# Side-chain changes in a nanobody directed at a Kamptonema tetratricopeptide repeat protein

The helical site on this Kamptonema tetratricopeptide repeat protein mixes aromatic rings and methionine with acidic and basic side chains. A binder has to cover the nonpolar surface while compensating the polar groups that lose contact with water.

Target sequence: MKEEIEADYIKAERAYMQGEYAQAVAIIDLLAEKFPDCPSVHLFRGYIYGYGLEEYEIATQEYELVLTLAPHDQELVNNALRGTVYNETLLKVRQNQTRR

Starting nanobody (VHH) sequence: QVQLQESGGGLVQAGGSLRLSCAASGGTTSLFRMGWFRQAPGKEREFVAASTVFARGTYYADSVRGRFTISRDNAKNTVYLEMNSLKPEDTAVYYCAAADAPFPGYYRESGYQFWGQGTQVTVSS

The predicted pose of the binder on its target:
């Protein structure tokens, strides 16, 4: 990860880890706009939207972009696939809870 | 299933240093977060430090900030806790903890799925 991205990435991670999701979103969305081809930025954006905000569709789209941008980075691929499975599981749970 | 094994505990004089290690084995190889909790006799288990994979994300309880350093060796699936300037109040059983996803609450036990058996650290005055 490039040094110019790292400082803002750390701020977004800290905000996320402290439960300040609006701040985390504001930072990571700007990073994704500035560095649209950086797979680490998209992975963490997926984390914030999926695990934090429960916006599973947005998070899954970010994970798919990680797989496109860095298909040979095993750590990034594994993390994106795990996030996708988590989202699919939670979407199924959400659908079952809303059924009648 | 992920298994965590701590090592490196022991007896040390106040002002001294120790390095704890926690090796992860089994289960998936990619952990999101690893950390350390501790429990002194008669007290609740409390957060000490945590590390994340993607950035130099390190997080510390206020009581250890500046004295303890957490680090990782991703190739060995191992986390370390370097404890410097040790005080008698650091005496506790230290537990390694891990999560394979970025669950909220790095400072809470609920943020972690896997736990080690603990290693004793005793700091004499």
């Amino acid at each position: 990860m490039k040094e110019e991205i790292e400082a803002d990435y750390i701020k977004a991670e800290r905000a996320y880890m402290q439960g300040e999701y609006a701040q985390a979103v504001a930072i990571i969305d700007l990073l994704a706009e500035k560095f649209p081809d950086c797979p680490s930025v998209h992975l963490f954006r997926g984390y914030i939207y999926g695990y934090g905000l429960e916006e599973y569709e947005i998070a899954t789209q970010e994970y798919e972009l990680v797989l496109t941008l860095a298909p040979h980075d095993q750590e990034l691929v594994n993390n994106a696939l795990r996030g996708t499975v988590y989202n699919e599981t939670l979407l199924k749970v959400r659908q079952n809870q809303t059924r009648r | 299933q992920v298994q965590l094994q701590e090592s490196g505990g022991g007896l040390v004089q106040a002002g001294g240093s120790l390095r704890l290690s926690c090796a992860a084995s089994g289960g998936t190889t990619s952990l999101f977060r690893m950390g350390w909790f501790r429990q002194a006799p008669g007290k609740e288990r409390e957060f000490v430090a945590a590390s994340t994979v993607f950035a130099r994300g390190t997080y510390y309880a206020d009581s250890v900030r500046g004295r303890f350093t957490i680090s990782r060796d991703n190739a060995k699936n191992t986390v370390y806790l370097e404890m410097n300037s040790l005080k008698p109040e650091d005496t506790a059983v230290y537990y390694c903890a891990a999560a394979d996803a970025p669950f909220p609450g790095y400072y809470r036990e609920s943020g972690y799925q896997f736990w080690g058996q603990g290693t004793q650290v005793t700091v004499s005055s």

Every structure and effect reported here rests on a computed prediction of the interface, not on measurement. Numbering is sequential along each chain rather than by an antibody scheme. All changes are in the binder, and each mutant is built on and compared with the working design, the best obtained up to that point.

## 1. V53R and G57N

In CDR2 of the starting design, V53 only grazes target E75, and G57 only grazes target E13. For this mutant, the predicted affinity improves greatly, and it becomes the working design.

R53 forms a salt bridge with E75, while N57 hydrogen-bonds to E13 and to the backbone of target I10. Binder F32 also gains contact with target E13 and F44. Turning two marginal contacts into complementary polar ones probably explains the gain, though their shares cannot be separated.

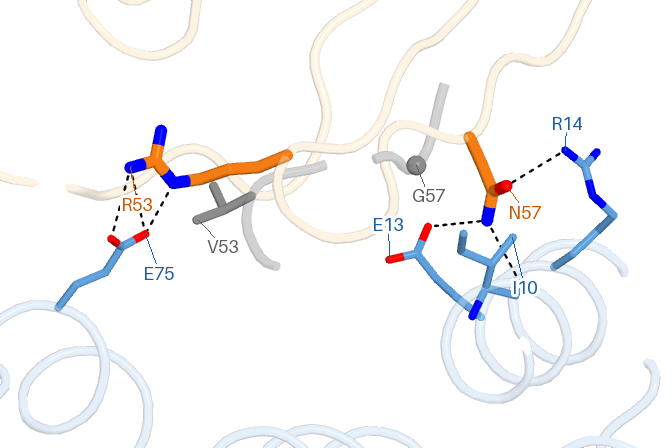
V53R and G57N with target I10, E13, R14 and E75, showing old side chains in gray, new ones in orange and target residues in blue. Each close-up shows one of several predicted models, with close polar atoms joined by dashes; the text follows the consensus of the predictions, so the two can differ.

## 2. S30D and Y107N

S30 in CDR1 hydrogen-bonds to target E75, whereas Y107 in CDR3 has no persistent target contact. The pair is predicted to leave the binder holding the target more tightly, and both changes are kept.

D30 still lies against E75, now bringing like charges together, and N107 makes no lasting contact. Binder D100 gains packing against target R82, but the contacts do not readily explain the improvement.

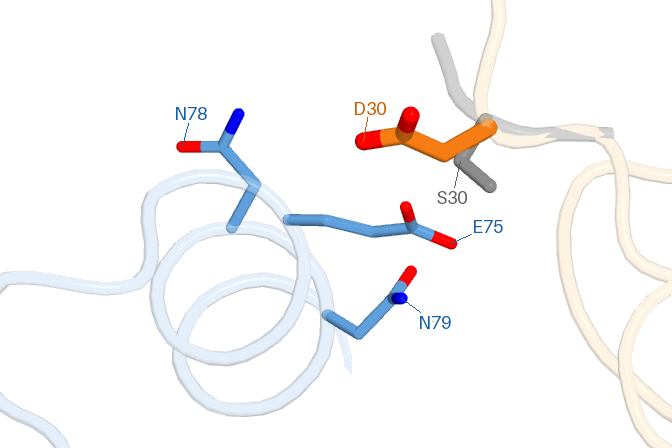
S30D with target E75, N78 and N79.

## 3. F103M and Y106F

In CDR3, F103 rests against target Y51 and Y86, and Y106 against target M17. By prediction, this mutant may well bind far less tightly than the working design.

F106 retains M17, but M103 leaves both tyrosines and merely brushes target Y16. Binder F32 also loses target Y47. Lost aromatic packing is a plausible cause, although removing the hydroxyl at 106 may contribute.

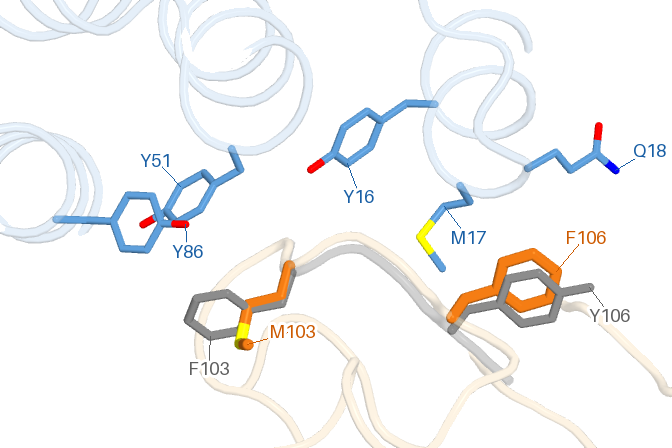
F103M and Y106F with target Y16, M17, Q18, Y51 and Y86.

## 4. F54E and F103L

F54 in CDR2 lies against target Y9, and binder F103 against target Y51 and Y86. The net prediction is much poorer binding.

E54 finds no stable partner, L103 keeps only Y51, and binder F32 loses target E13. Each change removes a contact between aromatic rings, so this mutant alone cannot show which costs more.

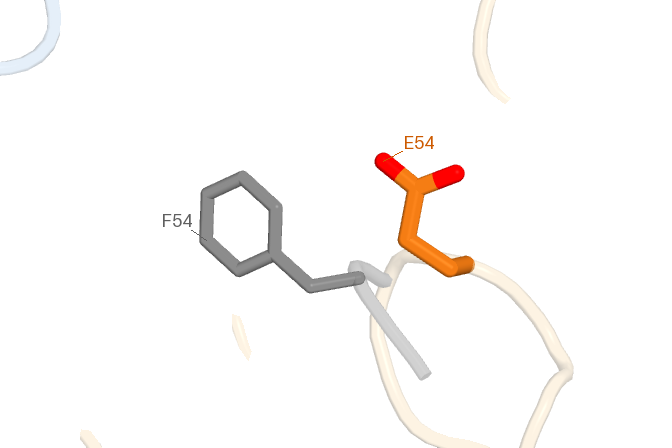
F54E, with the old binder laid onto the new pose and no target residue near enough to draw.

## 5. R53S and P102W

Binder R53 pairs with target E75. P102 in CDR3 sits among target Y16, Y47 and Y51, with a backbone hydrogen bond to Y16. Modelled binding after these changes deteriorates sharply.

S53 loses the salt bridge. W102 keeps the proline's partners and adds target E13, M17 and F44, while binder F32 loses F44. The indole may compete with F32 for surface, and its extra contacts apparently do not offset the losses.

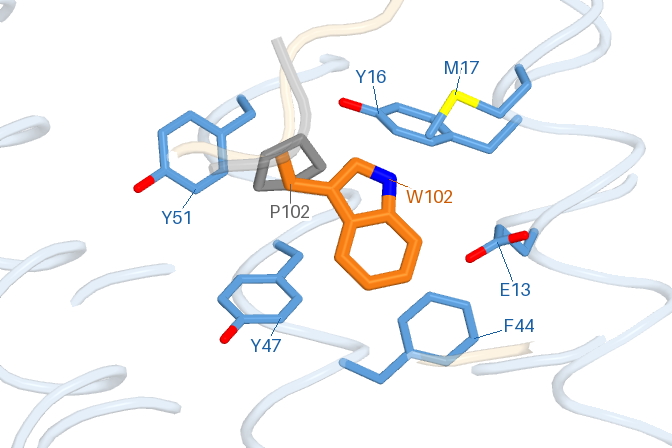
P102W with target E13, Y16, M17, F44, Y47 and Y51.

## 6. N57W and F103Y

Binder N57 hydrogen-bonds to target E13, R14 and the I10 backbone, while binder F103 contacts target Y51 and Y86. For this mutant, the computed affinity declines steeply.

Y103 preserves both contacts. W57 covers I10, E13 and R14 but hydrogen-bonds only to E13, and binder F32 loses target E13, F44 and Y47. Bulk at 57 seems the likelier problem, although it is not tested alone.

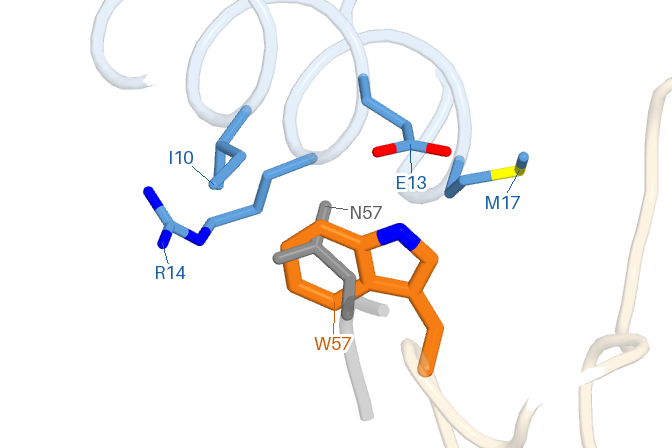
N57W with target I10, E13, R14 and M17.

## 7. N57H and D100Q

Binder N57 links target I10, E13 and R14. D100 in CDR3 holds target R82 through a salt bridge, packing and a backbone hydrogen bond. These changes are expected to leave the binder attached far less tightly.

H57 touches I10 and E13 without hydrogen bonds, and neutral Q100 hardly reaches R82. Losing polar interactions in two loops at once probably accounts for the decline.

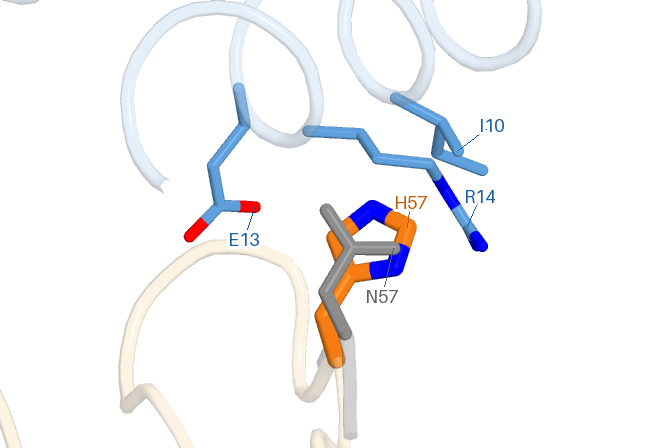
N57H with target I10, E13 and R14.

## 8. F32P and T52S

F32 in CDR1 spans target E13, M17, F44 and Y47. T52 in CDR2 touches E13 and M17 and hydrogen-bonds to E13. As modelled, the mutant may well bind less tightly than the working design.

P32 has no lasting contact, and S52 keeps the hydrogen bond but not the packing. Removing the ring and the methyl group likely leaves this patch less well covered.

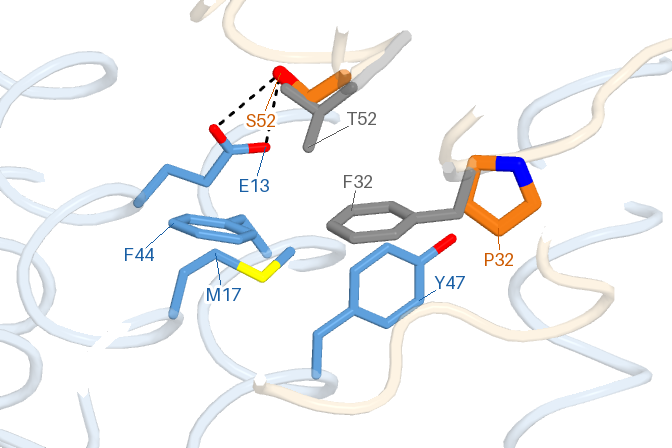
F32P and T52S with target E13, M17, F44 and Y47.

## 9. D30F and N57T

Binder D30 sits against the like-charged target E75, and binder N57 bonds to target I10, E13 and R14. The predicted result is much poorer binding.

F30 contacts target L43, E75 and N79, and its backbone hydrogen-bonds to N79. T57 touches I10 but hydrogen-bonds only to E13, and binder D100 loses its backbone bond to target R82. The new contacts apparently cannot replace the lost hydrogen bonds.

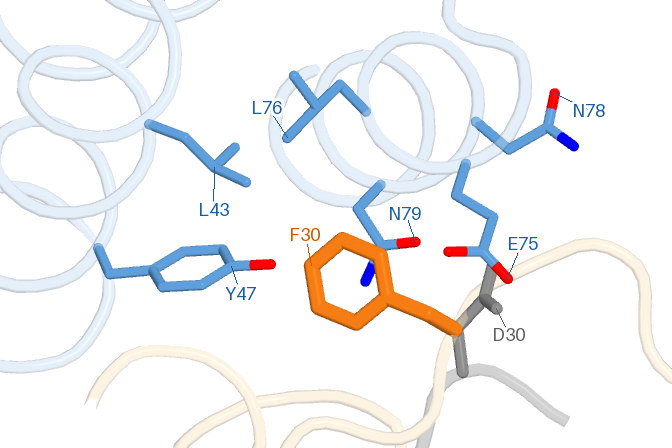
D30F with target L43, Y47, E75, L76, N78 and N79.

## 10. R33L and F103L

R33 in CDR1 lies against target M17, and binder F103 against target Y51 and Y86. Predicted binding after these changes improves, and the mutant becomes the working design.

L33 keeps M17, and L103 keeps Y51 while giving up Y86. Leucine may suit the methionine better than a charged arginine does, but no new contact explains the gain. Because L103 is tolerated here, F54E becomes the likelier liability in mutant 4.

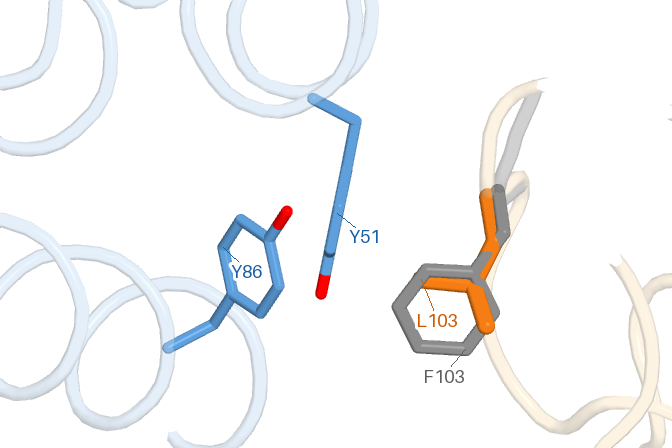
F103L with target Y51 and Y86.

## 11. F54E and A101L

Binder F54 now only skims target Y9 and E75, and A101 in CDR3 touches target Y51. For this mutant, the predicted affinity declines.

E54 contacts Y9 but brings its charge near E75. L101 keeps Y51 and reaches target R82, while binder D100 loses its backbone bond to that arginine. Charge repulsion, crowding at R82 or both may be responsible.

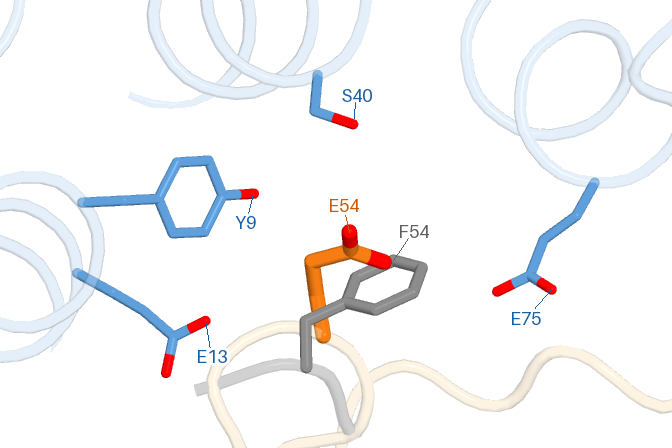
F54E with target Y9, E13, S40 and E75.

## 12. A101L and L103P

Binder A101 and L103 both rest on target Y51. The changes are predicted to leave the binder gripping the target far less tightly.

P103 trades Y51 for a backbone hydrogen bond to target Y16. L101 again reaches target R82, and binder D100 again loses its backbone bond. The recurrence suggests that leucine at 101 disturbs its neighbour, and proline may further constrain the loop.

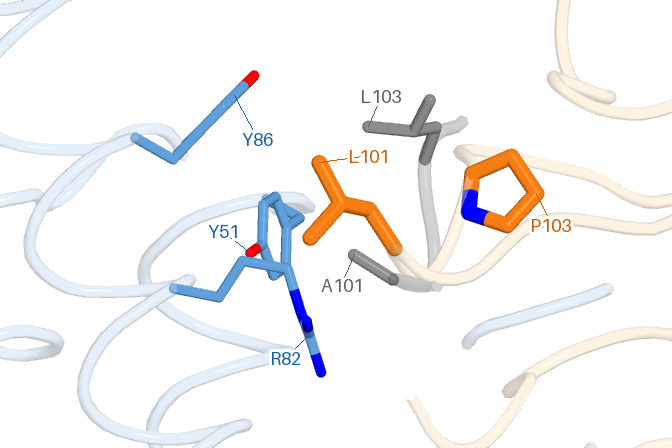
A101L and L103P with target Y51, R82 and Y86.

## 13. T52N and R53N

Binder T52 touches and hydrogen-bonds to target E13, and binder R53 forms its salt bridge with target E75. By computation, this mutant may well bind far more weakly than the working design.

N52 preserves the E13 contacts, whereas N53 offers E75 only a neutral hydrogen bond, and binder D30 loses contact with E75. As in mutant 5, removal of the positive charge is a likely cost.

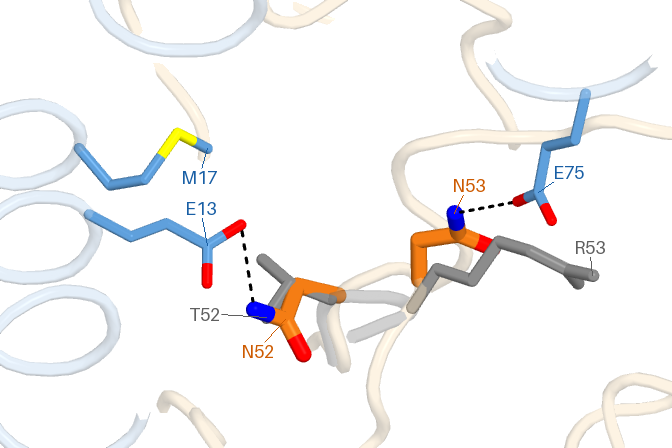
T52N and R53N with target E13, M17 and E75.

## 14. F32R and Y59I

Binder F32 covers target E13, M17 and F44, while Y59 in CDR2 lies along target R14 and M17. On balance, the prediction is much poorer binding.

R32 makes only glancing contacts, with no salt bridge to nearby E13, and I59 retains only M17. Both rings probably supply broad packing surfaces that these replacements lack.

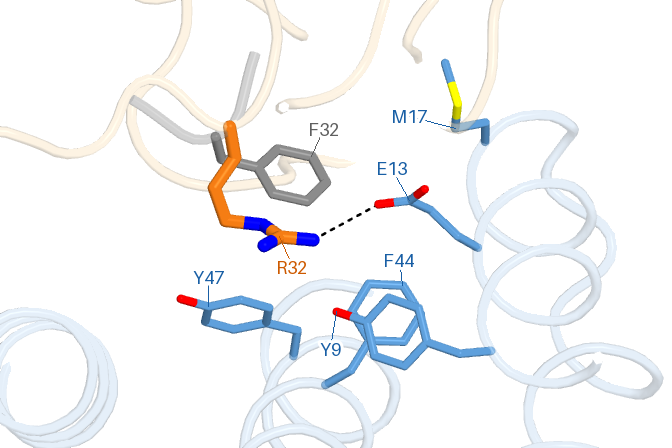
F32R with target Y9, E13, M17, F44 and Y47.

## 15. A55L and A101W

A55 in CDR2 fits against target Y9, I10 and E13, and binder A101 against target Y51. Computed binding after these enlargements deteriorates greatly.

L55 has no persistent contact. W101 exchanges Y51 for target R82, with which binder D100 loses its salt bridge and packing. New contacts at binder P104 and G105 suggest that the interface shifts because the larger side chains do not fit.

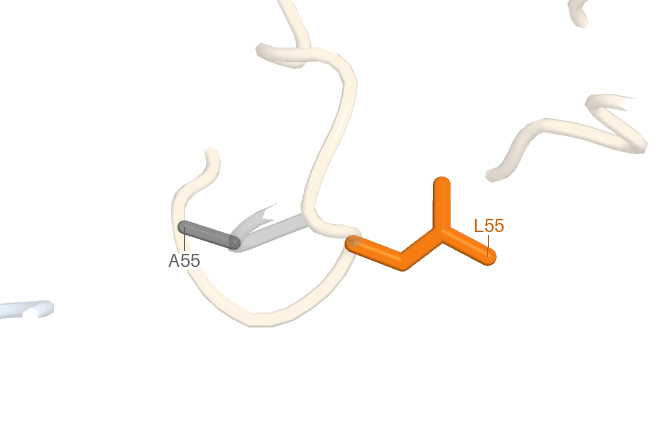
A55L, with the old binder laid onto the new pose and no target residue near enough to draw.

## 16. T28W and P102L

T28 in CDR1 scarcely meets target R82, and binder P102 nestles among target Y16, Y47 and Y51. For this mutant, the expected affinity falls sharply.

W28 contacts target N78 and R82. L102 loses Y51 and takes up target E13, M17 and F44, precisely the residues that binder F32 loses. This echoes mutant 5 and suggests that larger residues at 102 displace F32, although W28 may also matter.

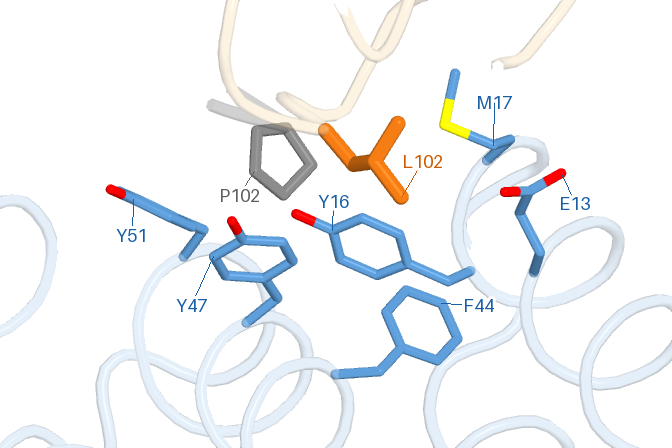
P102L with target E13, Y16, M17, F44, Y47 and Y51.

## 17. L103F and P104S

In CDR3, L103 contacts target Y51, and P104 lightly brushes target Y16, Y21 and Y51. The pair is predicted to leave the binder holding the target about as tightly, and the working design is retained.

F103 regains target Y86, while S104 has no lasting contact. Either the Y86 contact adds little or the two changes offset each other.

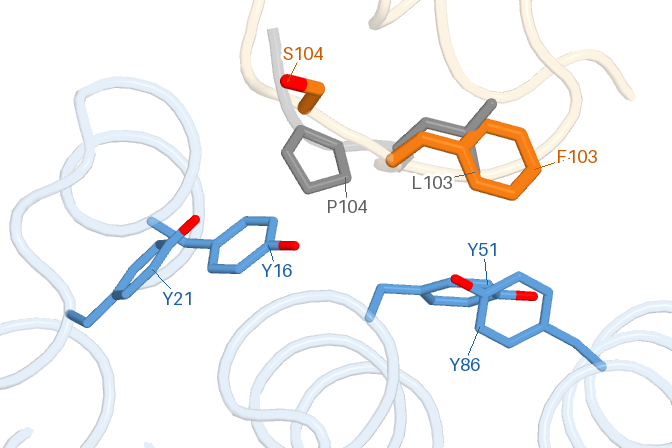
L103F and P104S with target Y16, Y21, Y51 and Y86.

## The final design and the target's preferences

The best design is mutant 10, which carries S30D, R33L, V53R, G57N, F103L and Y107N. It is predicted to bind far better than the starting nanobody, and its interface is modelled with confidence.

Final sequence: QVQLQESGGGLVQAGGSLRLSCAASGGTTDLFLMGWFRQAPGKEREFVAASTRFARNTYYADSVRGRFTISRDNAKNTVYLEMNSLKPEDTAVYYCAAADAPLPGYNRESGYQFWGQGTQVTVSS

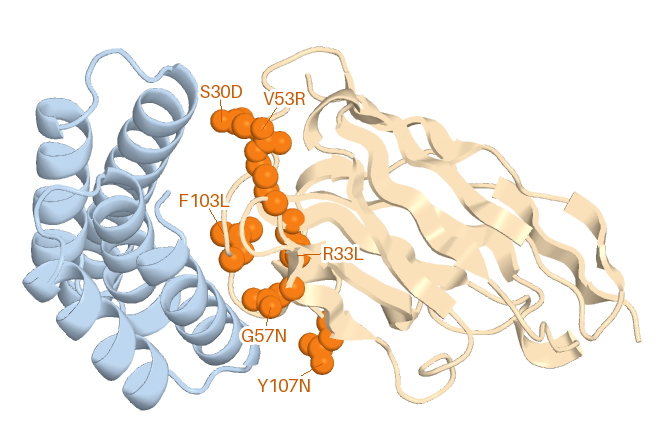
The whole final complex, with the target in pale blue, the binder in pale orange and the side chains that differ from the start as orange spheres.

Because every mutant pairs two changes, preferences at single positions are inferences. The predictions favor three polar anchors on the binder: arginine at 53 for target E75, asparagine at 57 for target E13 and the I10 backbone, and aspartate at 100 for target R82. Binder T52 adds a further hydrogen bond to E13.

For packing, they favor aromatic rings at binder 32 and 59, which join L33 and Y106 around target M17. Compact binder residues suit the close approaches, with A55 against target Y9, I10 and E13, and A101 and P102 against the tyrosine patch around target Y51. Either leucine or phenylalanine at binder 103 can cover Y51.

The predictions disfavor added bulk at binder 55, 101 and 102, glutamate at 54, loss of the ring at 32, and replacement of the polar anchors. A larger side chain that gains contacts while disturbing binder F32 or D100 repeatedly accompanies weaker predicted binding.